The starting design is a 125-residue nanobody against a cold shock domain-containing protein from Gammaproteobacteria.

Target sequence: MSERHLGTVKWFNERKGYGFIAQENGDDVFVHYREIRGEGFKTLTEGQRVEFSLTTRDKGPAAEDVAPAD

Starting design: DVQLVESGGGLVNPGGSLRLSCAASGRITSTTLIGWFRQAPGKEREFVVAILWDGETLDAVSLEGRFTISRDNAKNTVYLQINSLRPEDTAVYYCASWDIRSDPRDTDDDEDYYWGQGTLVTVSS

Modelled complex:
């Protein structure tokens, strides 16, 4: 079971299918729509609180298995 | 700066396939996306697909499956394979480059992106 992090969606571009999540410590985390938990049209809303697993890619920190928090 | 030159457009029959090429030059980093947009007559330009230098693909949800992006790092070239072409795929296809961290709320896409000249794909009936 991966460690879960909390964050707030900074922005999400529905046309391109990706965005960034702001963390409490300031480093923004990349999220792709395919990592959003659930069915149907996967999107996030600016200001939405989320939980996720953190990984590091060549492009920087990235989120996996993103789900609503609270 | 990044310079992008597209090629491979043309007239094709419905059900056919095309491969578009985008030759890239200039400064490309690990946060640089290179991807494809298209603009059909009378419509807004829309995102199709992008690829990172590590090979990870970002794609539009509605276009997944018929459009495949790949990259040849030795030639610094990105390819868009378009299969099962339909008349609604008729558009000018643009290669573009941008930084994955660019916040779309802060600036217009046209101002922050490097764009190729476009290549026309026409699907006849």
């Amino acid at each position: 079971m991966s460690e879960r992090h909390l964050g707030t969606v900074k922005w999400f571009n529905e046309r391109k299918g990706y965005g960034f999540i702001a963390q409490e410590n300031g480093d923004d985390v990349f999220v792709h729509y395919r990592e959003i938990r659930g069915e149907g049209f996967k999107t996030l809303t600016e200001g939405q609180r989320v939980e996720f697993s953190l990984t590091t890619r060549d492009k920087g920190p990235a989120a996996e298995d993103v789900a609503p928090a609270d | 700066d990044v310079q992008l030159v597209e090629s491979g457009g043309g007239l094709v029959n419905p059900g056919g396939s095309l491969r578009l090429s985008c030759a890239a030059s200039g400064r490309i980093t690990s946060t640089t996306l290179i991807g494809w947009f298209r603009q059909a007559p009378g419509k807004e330009r829309e995102f199709v697909v992008a690829i990172l230098w590590d090979g990870e693909t970002l794609d539009a949800v509605s276009l997944e499956g018929r459009f495949t992006i790949s990259r040849d790092n030795a030639k610094n070239t990105v390819y868009l394979q378009i299969n099962s072409l339909r008349p609604e795929d008729t558009a000018v296809y643009y290669c573009a480059s941008w930084d994955i961290r660019s916040d779309p709320r802060d600036t217009d896409d046209d101002e922050d992106y490097y764009w190729g000249q476009g290549t026309l794909v026409t699907v006849s009936s």

All structures and outcomes here are computed predictions, untested by experiment. Numbering runs sequentially along each chain, without an antibody scheme.

The binder sits on a row of aromatic residues in the target's strands. Its Leu58 (CDR2) and Ile100 (CDR3) cover target Tyr18 and Phe30, while other CDR3 residues reach target Trp11 and Phe20. Charged loops flank this patch: target Lys16 meets the framework and CDR3, and target Arg57, Asp58 and Lys59 face CDR1 and CDR2. Mutations below are always in the binder, and the residues they touch are the target's.

## Variant 1: positions 101, 103, 113

The mutations are arginine 101 to threonine, aspartate 103 to glycine and tyrosine 113 to tryptophan. Arg101 rests on target Phe20 and hydrogen-bonds to the Lys59 backbone, Asp103 touches Trp11, and Tyr113 hydrogen-bonds to Lys16.

The set is predicted to weaken binding greatly. The binder can no longer be placed reliably, perhaps because several CDR3 supports change at once.

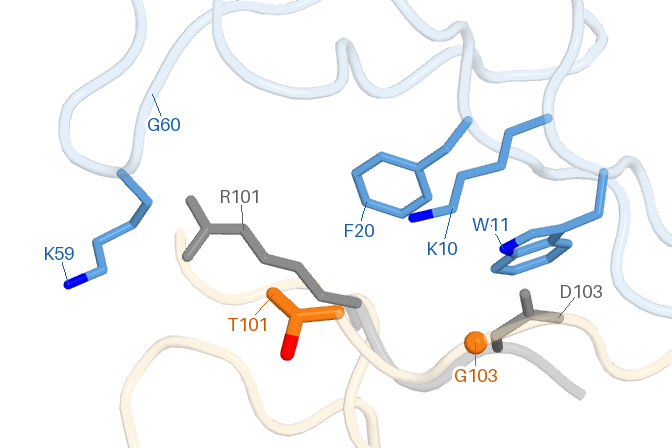
Arginine 101 to threonine and aspartate 103 to glycine, with old side chains gray, new ones orange, and target residues including Trp11, Phe20 and Lys59 blue. Each close-up shows one of several predicted models, with close polar atoms joined by dashes; a bond that most other predictions lack is treated as absent in the text.

## Variant 2: positions 30, 54, 58

This variant changes serine 30 to threonine, aspartate 54 to lysine and leucine 58 to glycine. Ser30 hydrogen-bonds to the backbone of target Asp58, Asp54 lies near that residue's like charge, and Leu58 covers Tyr18, Phe30 and His32.

Predicted affinity ends up much lower, and no clear binding mode emerges. Glycine probably leaves the aromatic patch uncovered, though the other mutations may contribute.

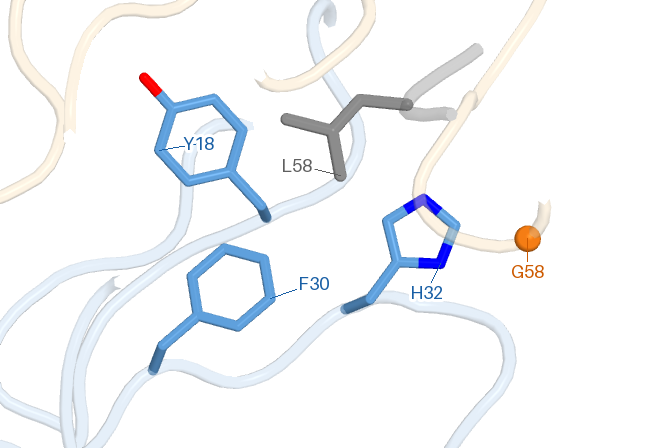
Leucine 58 to glycine, overlaid on the earlier pose beside target Tyr18, Phe30 and His32.

## Variant 3: positions 100, 103, 113

Here the mutations are isoleucine 100 to valine, aspartate 103 to tryptophan and tyrosine 113 to glutamine. Ile100 touches target Tyr18, Phe30 and Lys59, Asp103 meets Trp11, and Tyr113 holds Lys16.

The computed effect on binding is strongly detrimental. The binder's placement is too uncertain for contacts to explain why.

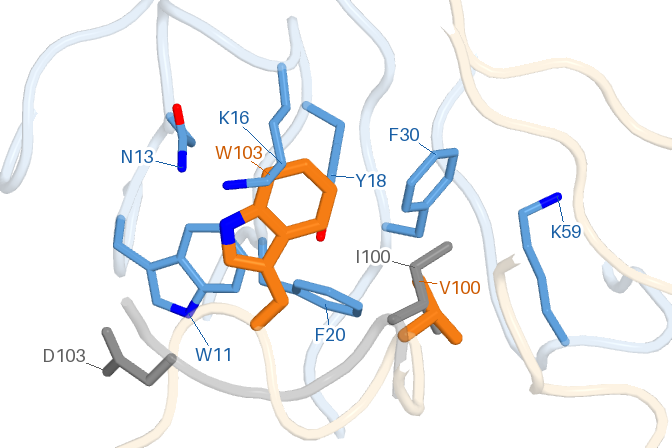
Aspartate 103 to tryptophan and isoleucine 100 to valine, overlaid on the earlier pose near target Trp11, Tyr18 and Phe30.

## Variant 4: positions 52, 56, 113

This variant takes leucine 52 to proline, glutamate 56 to glutamine and tyrosine 113 to phenylalanine. Leu52 leans on target Lys59, Glu56 forms salt bridges with Arg57 and Lys59, and Tyr113 hydrogen-bonds to Lys16.

The mutations render the binder far less potent in the prediction, with no dependable pose. Removing a charge and a hydroxyl may cost polar contacts, and proline may distort CDR2.

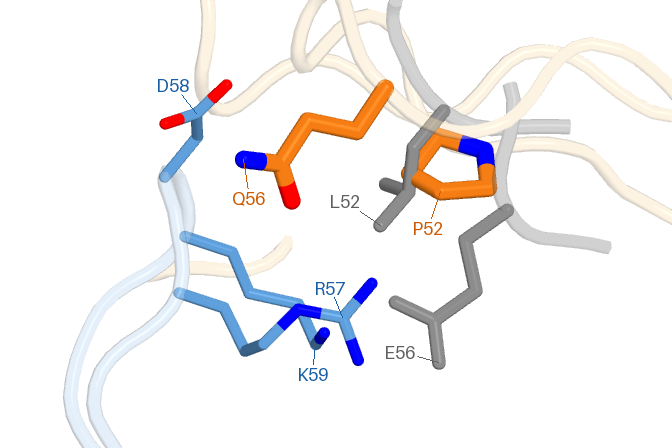
Glutamate 56 to glutamine and leucine 52 to proline, overlaid on the earlier pose by target Arg57, Asp58 and Lys59.

## Variant 5: positions 100, 103, 113

The mutations are isoleucine 100 to leucine, aspartate 103 to valine and tyrosine 113 to isoleucine. Ile100 contacts target Tyr18, Phe30 and Lys59, Asp103 contacts Trp11, and Tyr113 contacts Lys16.

The combination is predicted to weaken binding, so the starting design stays. Leu100 still covers the aromatic patch and Val103 keeps Trp11, but Ile113 only grazes Lys16. That lysine also loses binder Phe37 and its salt bridge to binder Asp109, a plausible source of the decline.

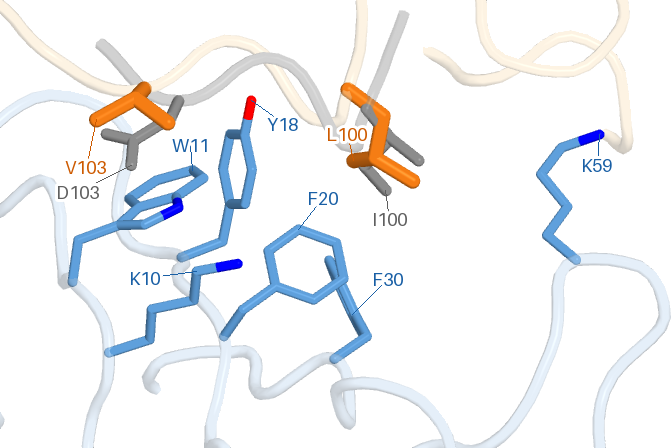
Isoleucine 100 to leucine and aspartate 103 to valine beside target Trp11, Tyr18, Phe20 and Phe30.

## Variant 6: positions 31, 53, 58

This variant changes threonine 31 to tyrosine, tryptophan 53 to arginine and leucine 58 to isoleucine. Thr31 touches target Lys59, Trp53 has no consistent partner, and Leu58 covers Tyr18, Phe30 and His32.

Modelled affinity comes out higher, making this the best design so far. Tyr31 and Ile58 keep the old partners, while Arg53 gains a salt bridge to target Asp58, which binder Asp54 now also touches. The new charge pair is a likely contributor, though it is not tested alone.

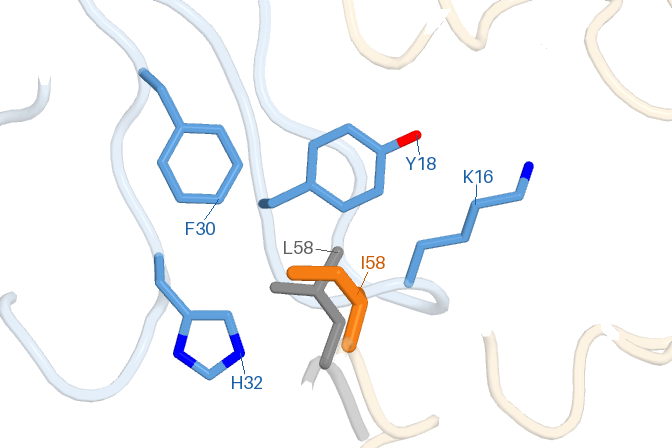
Leucine 58 to isoleucine among target Lys16, Tyr18, Phe30 and His32.

## Variant 7: positions 56, 102, 113

The mutations are glutamate 56 to valine, serine 102 to valine and tyrosine 113 to histidine. Glu56 pairs with target Arg57 and Lys59, whereas Ser102 and Tyr113 only brush Trp11 and Lys16, respectively.

The predicted effect on binding is detrimental. Val102 and His113 remain marginal, but Val56 loses the salt bridges, and binder Glu44 loses its own to target Arg15. Poorer charge pairing is the probable cause.

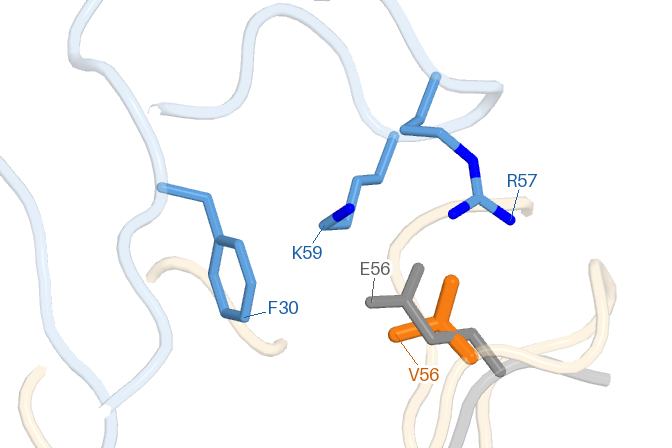
Glutamate 56 to valine near target Phe30, Arg57 and Lys59.

## Variant 8: positions 30, 33

This variant takes serine 30 to asparagine and leucine 33 to methionine. Ser30 hydrogen-bonds to the backbone of target Asp58, and Leu33 touches Tyr18.

The pair is expected to make the binder less potent. Asn30 only skims Asp58 and Lys59, Met33 has no lasting contact, and binder Arg53 loses its salt bridge. A looser hold on target Asp58 may be responsible.

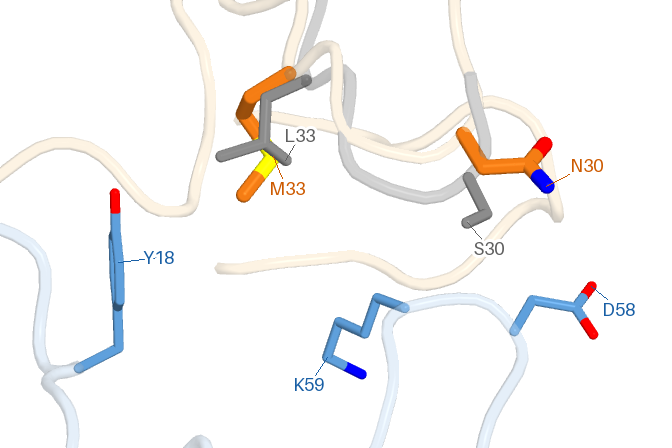
Serine 30 to asparagine and leucine 33 to methionine with target Tyr18, Asp58 and Lys59.

## Variant 9: positions 58, 104

The mutations are isoleucine 58 to leucine, a reversion, and proline 104 to glycine. Ile58 covers target Tyr18, Phe30 and His32, and Pro104 rests against Trp11 and Asn13.

Together they are predicted to strengthen binding, and both carry forward. Leu58 keeps the same partners. Binder Gly104 and Ser102 gain backbone hydrogen bonds to Trp11, Ser102 reaches Phe20, and binder Asp59 reaches Tyr33, although binder Ile100, Arg101 and Asp103 lose some aromatic contacts. Glycine's flexibility may let CDR3 settle differently.

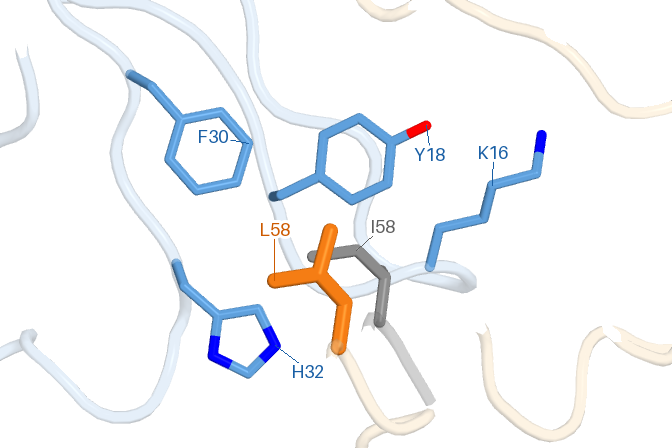
Isoleucine 58 to leucine among target Lys16, Tyr18, Phe30 and His32.

## Variant 10: positions 33, 52, 105

This variant changes leucine 33 to alanine, leucine 52 to threonine and arginine 105 to proline. Leu33 touches target Tyr18, Leu52 touches Lys59, and Arg105 lies on Trp11 while pairing with Glu46.

The computed effect on binding is favorable, and all three join the best design so far. Ala33 makes no steady contact and Pro105 stays on Trp11. Thr52 hydrogen-bonds to Lys59, and binder Asp54 trades its repulsion with target Asp58 for a salt bridge to Lys59. Binder Glu56 gains Phe30 and His32 as Leu58 leaves His32. Better polar pairing around the lysine may outweigh the losses.

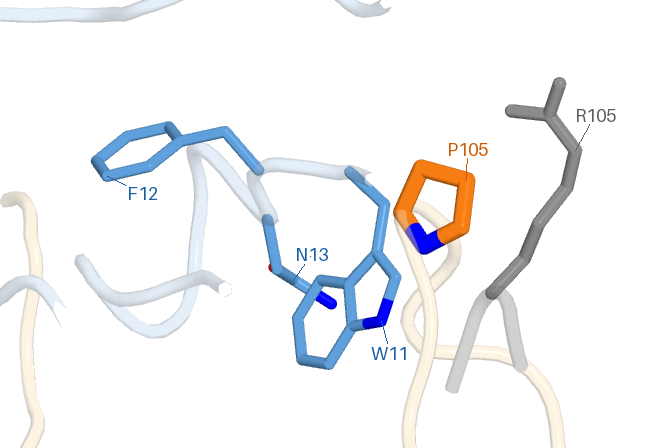
Arginine 105 to proline near target Trp11, Phe12 and Asn13, with the old binder overlaid on the new pose.

## Variant 11: positions 30, 58, 101

The mutations are serine 30 to glutamine, leucine 58 to tyrosine and arginine 101 to histidine. Ser30 bonds to the backbone of target Asp58, Leu58 covers Tyr18 and Phe30, and Arg101 is again on Phe20.

Predicted affinity falls sharply. Tyr58 adds His32 and a hydrogen bond to Lys59, and His101 keeps Phe20. However, Gln30 loses the hydrogen bond, and binder Glu56 and Thr57 come off His32, suggesting that the larger ring at 58 displaces its neighbors.

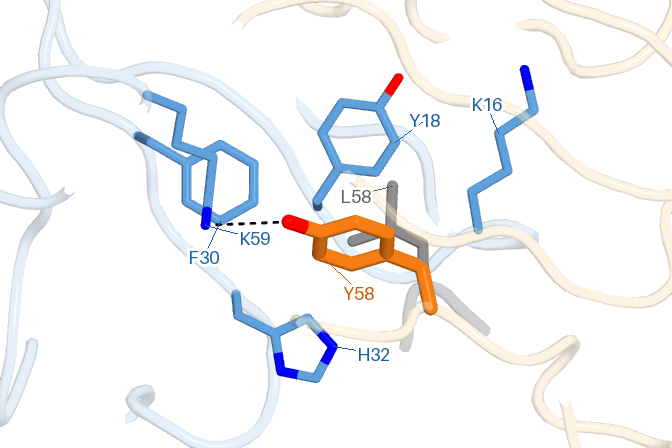
Leucine 58 to tyrosine beside target Tyr18, Phe30, His32 and Lys59.

## Variant 12: positions 59, 105

This variant takes aspartate 59 to tryptophan and proline 105 to glycine. Asp59 shares a backbone hydrogen bond with target Lys16, and Pro105 lies on Trp11.

The modelled binder becomes much less potent. Both new residues make only glancing contacts, and binder Gly104 loses a backbone hydrogen bond to Asn13. Bulk at 59 and slack at 105 may unseat the loops, despite gains elsewhere on target Lys16 and Tyr18.

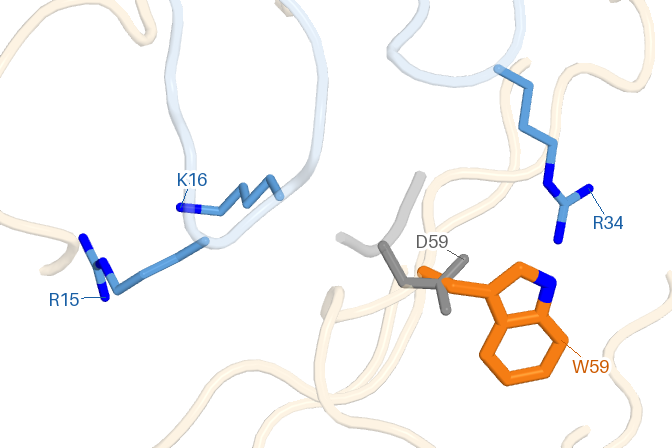
Aspartate 59 to tryptophan near target Arg15, Lys16 and Arg34.

## Variant 13: positions 58, 105, 106

The mutations are leucine 58 to phenylalanine, proline 105 to aspartate and aspartate 106 to serine. Leu58 covers target Tyr18 and Phe30, Pro105 meets Trp11, and Asp106 grazes Asn13.

The set is predicted to weaken binding substantially. Phe58 adds His32, but Asp105 and Ser106 find no stable partner, and backbone hydrogen bonds to target Lys16 and Asn13 disappear. Those losses and the reduced cover on Trp11 probably outweigh the added packing.

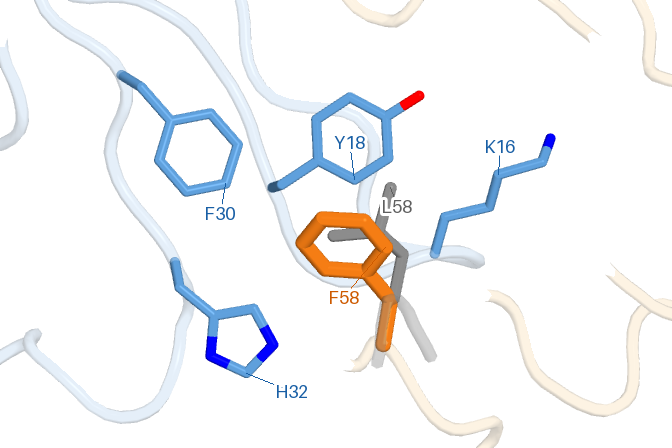
Leucine 58 to phenylalanine among target Lys16, Tyr18, Phe30 and His32.

## Variant 14: positions 30, 101, 113

This variant changes serine 30 to histidine, arginine 101 to serine and tyrosine 113 to aspartate. Ser30 and Tyr113 hydrogen-bond to target Asp58 and Lys16, respectively, and Arg101 rests on Phe20.

Computed affinity is left far lower. His30 touches Asp58 and Lys59 without the hydrogen bond, Ser101 hardly reaches Phe20, and Asp113 disengages. CDR2 also loses backbone bonds to target His32 and Lys16, so the damage appears widespread.

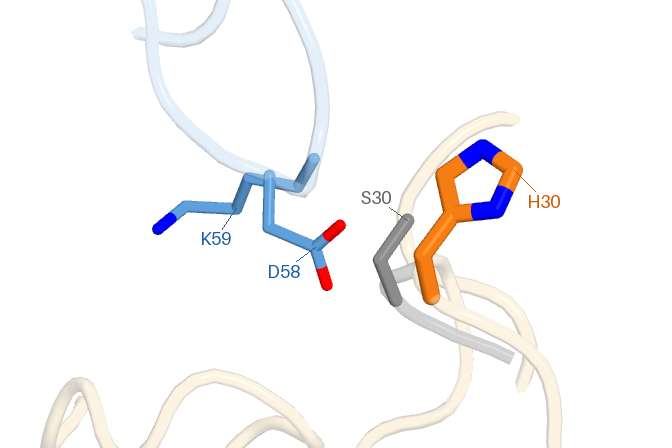
Serine 30 to histidine beside target Asp58 and Lys59.

## Variant 15: positions 30, 104, 106

The mutations are serine 30 to aspartate, glycine 104 to serine and aspartate 106 to histidine. Ser30 bonds to target Asp58, while Gly104 bonds to Asn13 and Asp106 brushes it.

The predicted effect on binding is severely detrimental. Ser104 and His106 preserve the old contacts, but Asp30 puts a negative charge beside target Asp58, and binder Arg53 loses its salt bridge there. Repulsion is a likely explanation.

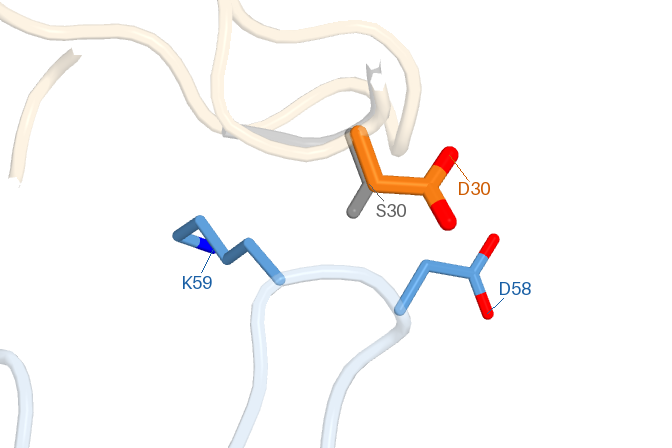
Serine 30 to aspartate beside target Asp58 and Lys59.

## Variant 16: positions 101, 105, 107

This variant takes arginine 101 to tyrosine, proline 105 to arginine and threonine 107 to serine. Arg101 touches target Phe20, Pro105 touches Trp11, and Thr107 skims Asn13 and Lys16.

The mutations are expected to render the binder less potent. Tyr101 keeps Phe20 and bonds to the Lys59 backbone, Arg105 exchanges Trp11 for Asn13 and Glu46, and Ser107 gains a backbone bond to Lys16. Binder Asp54 comes off target Asp58. These mixed changes do not clearly explain the result.

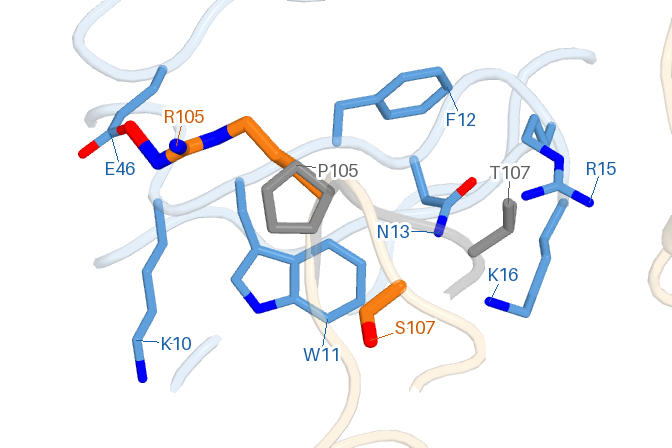
Proline 105 to arginine and threonine 107 to serine near target Trp11, Asn13, Lys16 and Glu46.

## The resulting design

Variant 10 is the overall best, with far better predicted binding than the start. It carries threonine 31 to tyrosine, leucine 33 to alanine, leucine 52 to threonine, tryptophan 53 to arginine, proline 104 to glycine and arginine 105 to proline.

Final design: DVQLVESGGGLVNPGGSLRLSCAASGRITSYTAIGWFRQAPGKEREFVVAITRDGETLDAVSLEGRFTISRDNAKNTVYLQINSLRPEDTAVYYCASWDIRSDGPDTDDDEDYYWGQGTLVTVSS

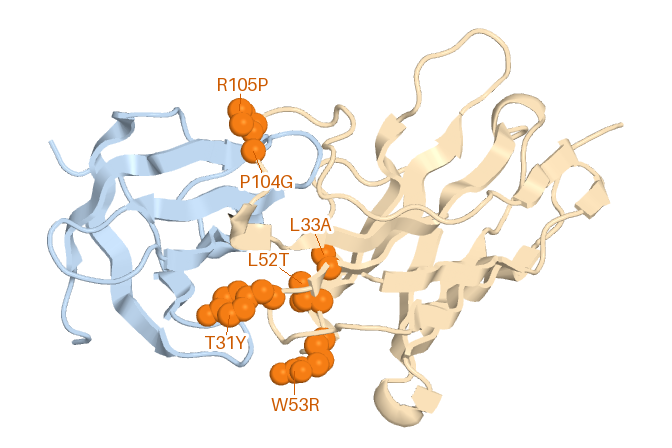
The whole final complex, with the target pale blue, the binder pale orange and side chains that differ from the start as orange spheres.

## What the target wants

Because mutations come in groups, single-position preferences are inferences. The predictions favor aliphatic side chains at binder positions 58 and 100 over target Tyr18 and Phe30, with binder Arg101 on Phe20 and Gly104 and Pro105 beside Asn13 and Trp11.

Around this core they favor polar partners for the target's charged loops. Binder Ser30 and Arg53 hold target Asp58, binder Thr52, Asp54 and Glu56 surround target Lys59, and binder Asp59, Asp103 and Tyr113 engage target Lys16.

They disfavor combinations that put glycine or an aromatic ring at binder position 58, remove the charge at 56, or replace Pro105 or Ser30, particularly where an acid would face target Asp58.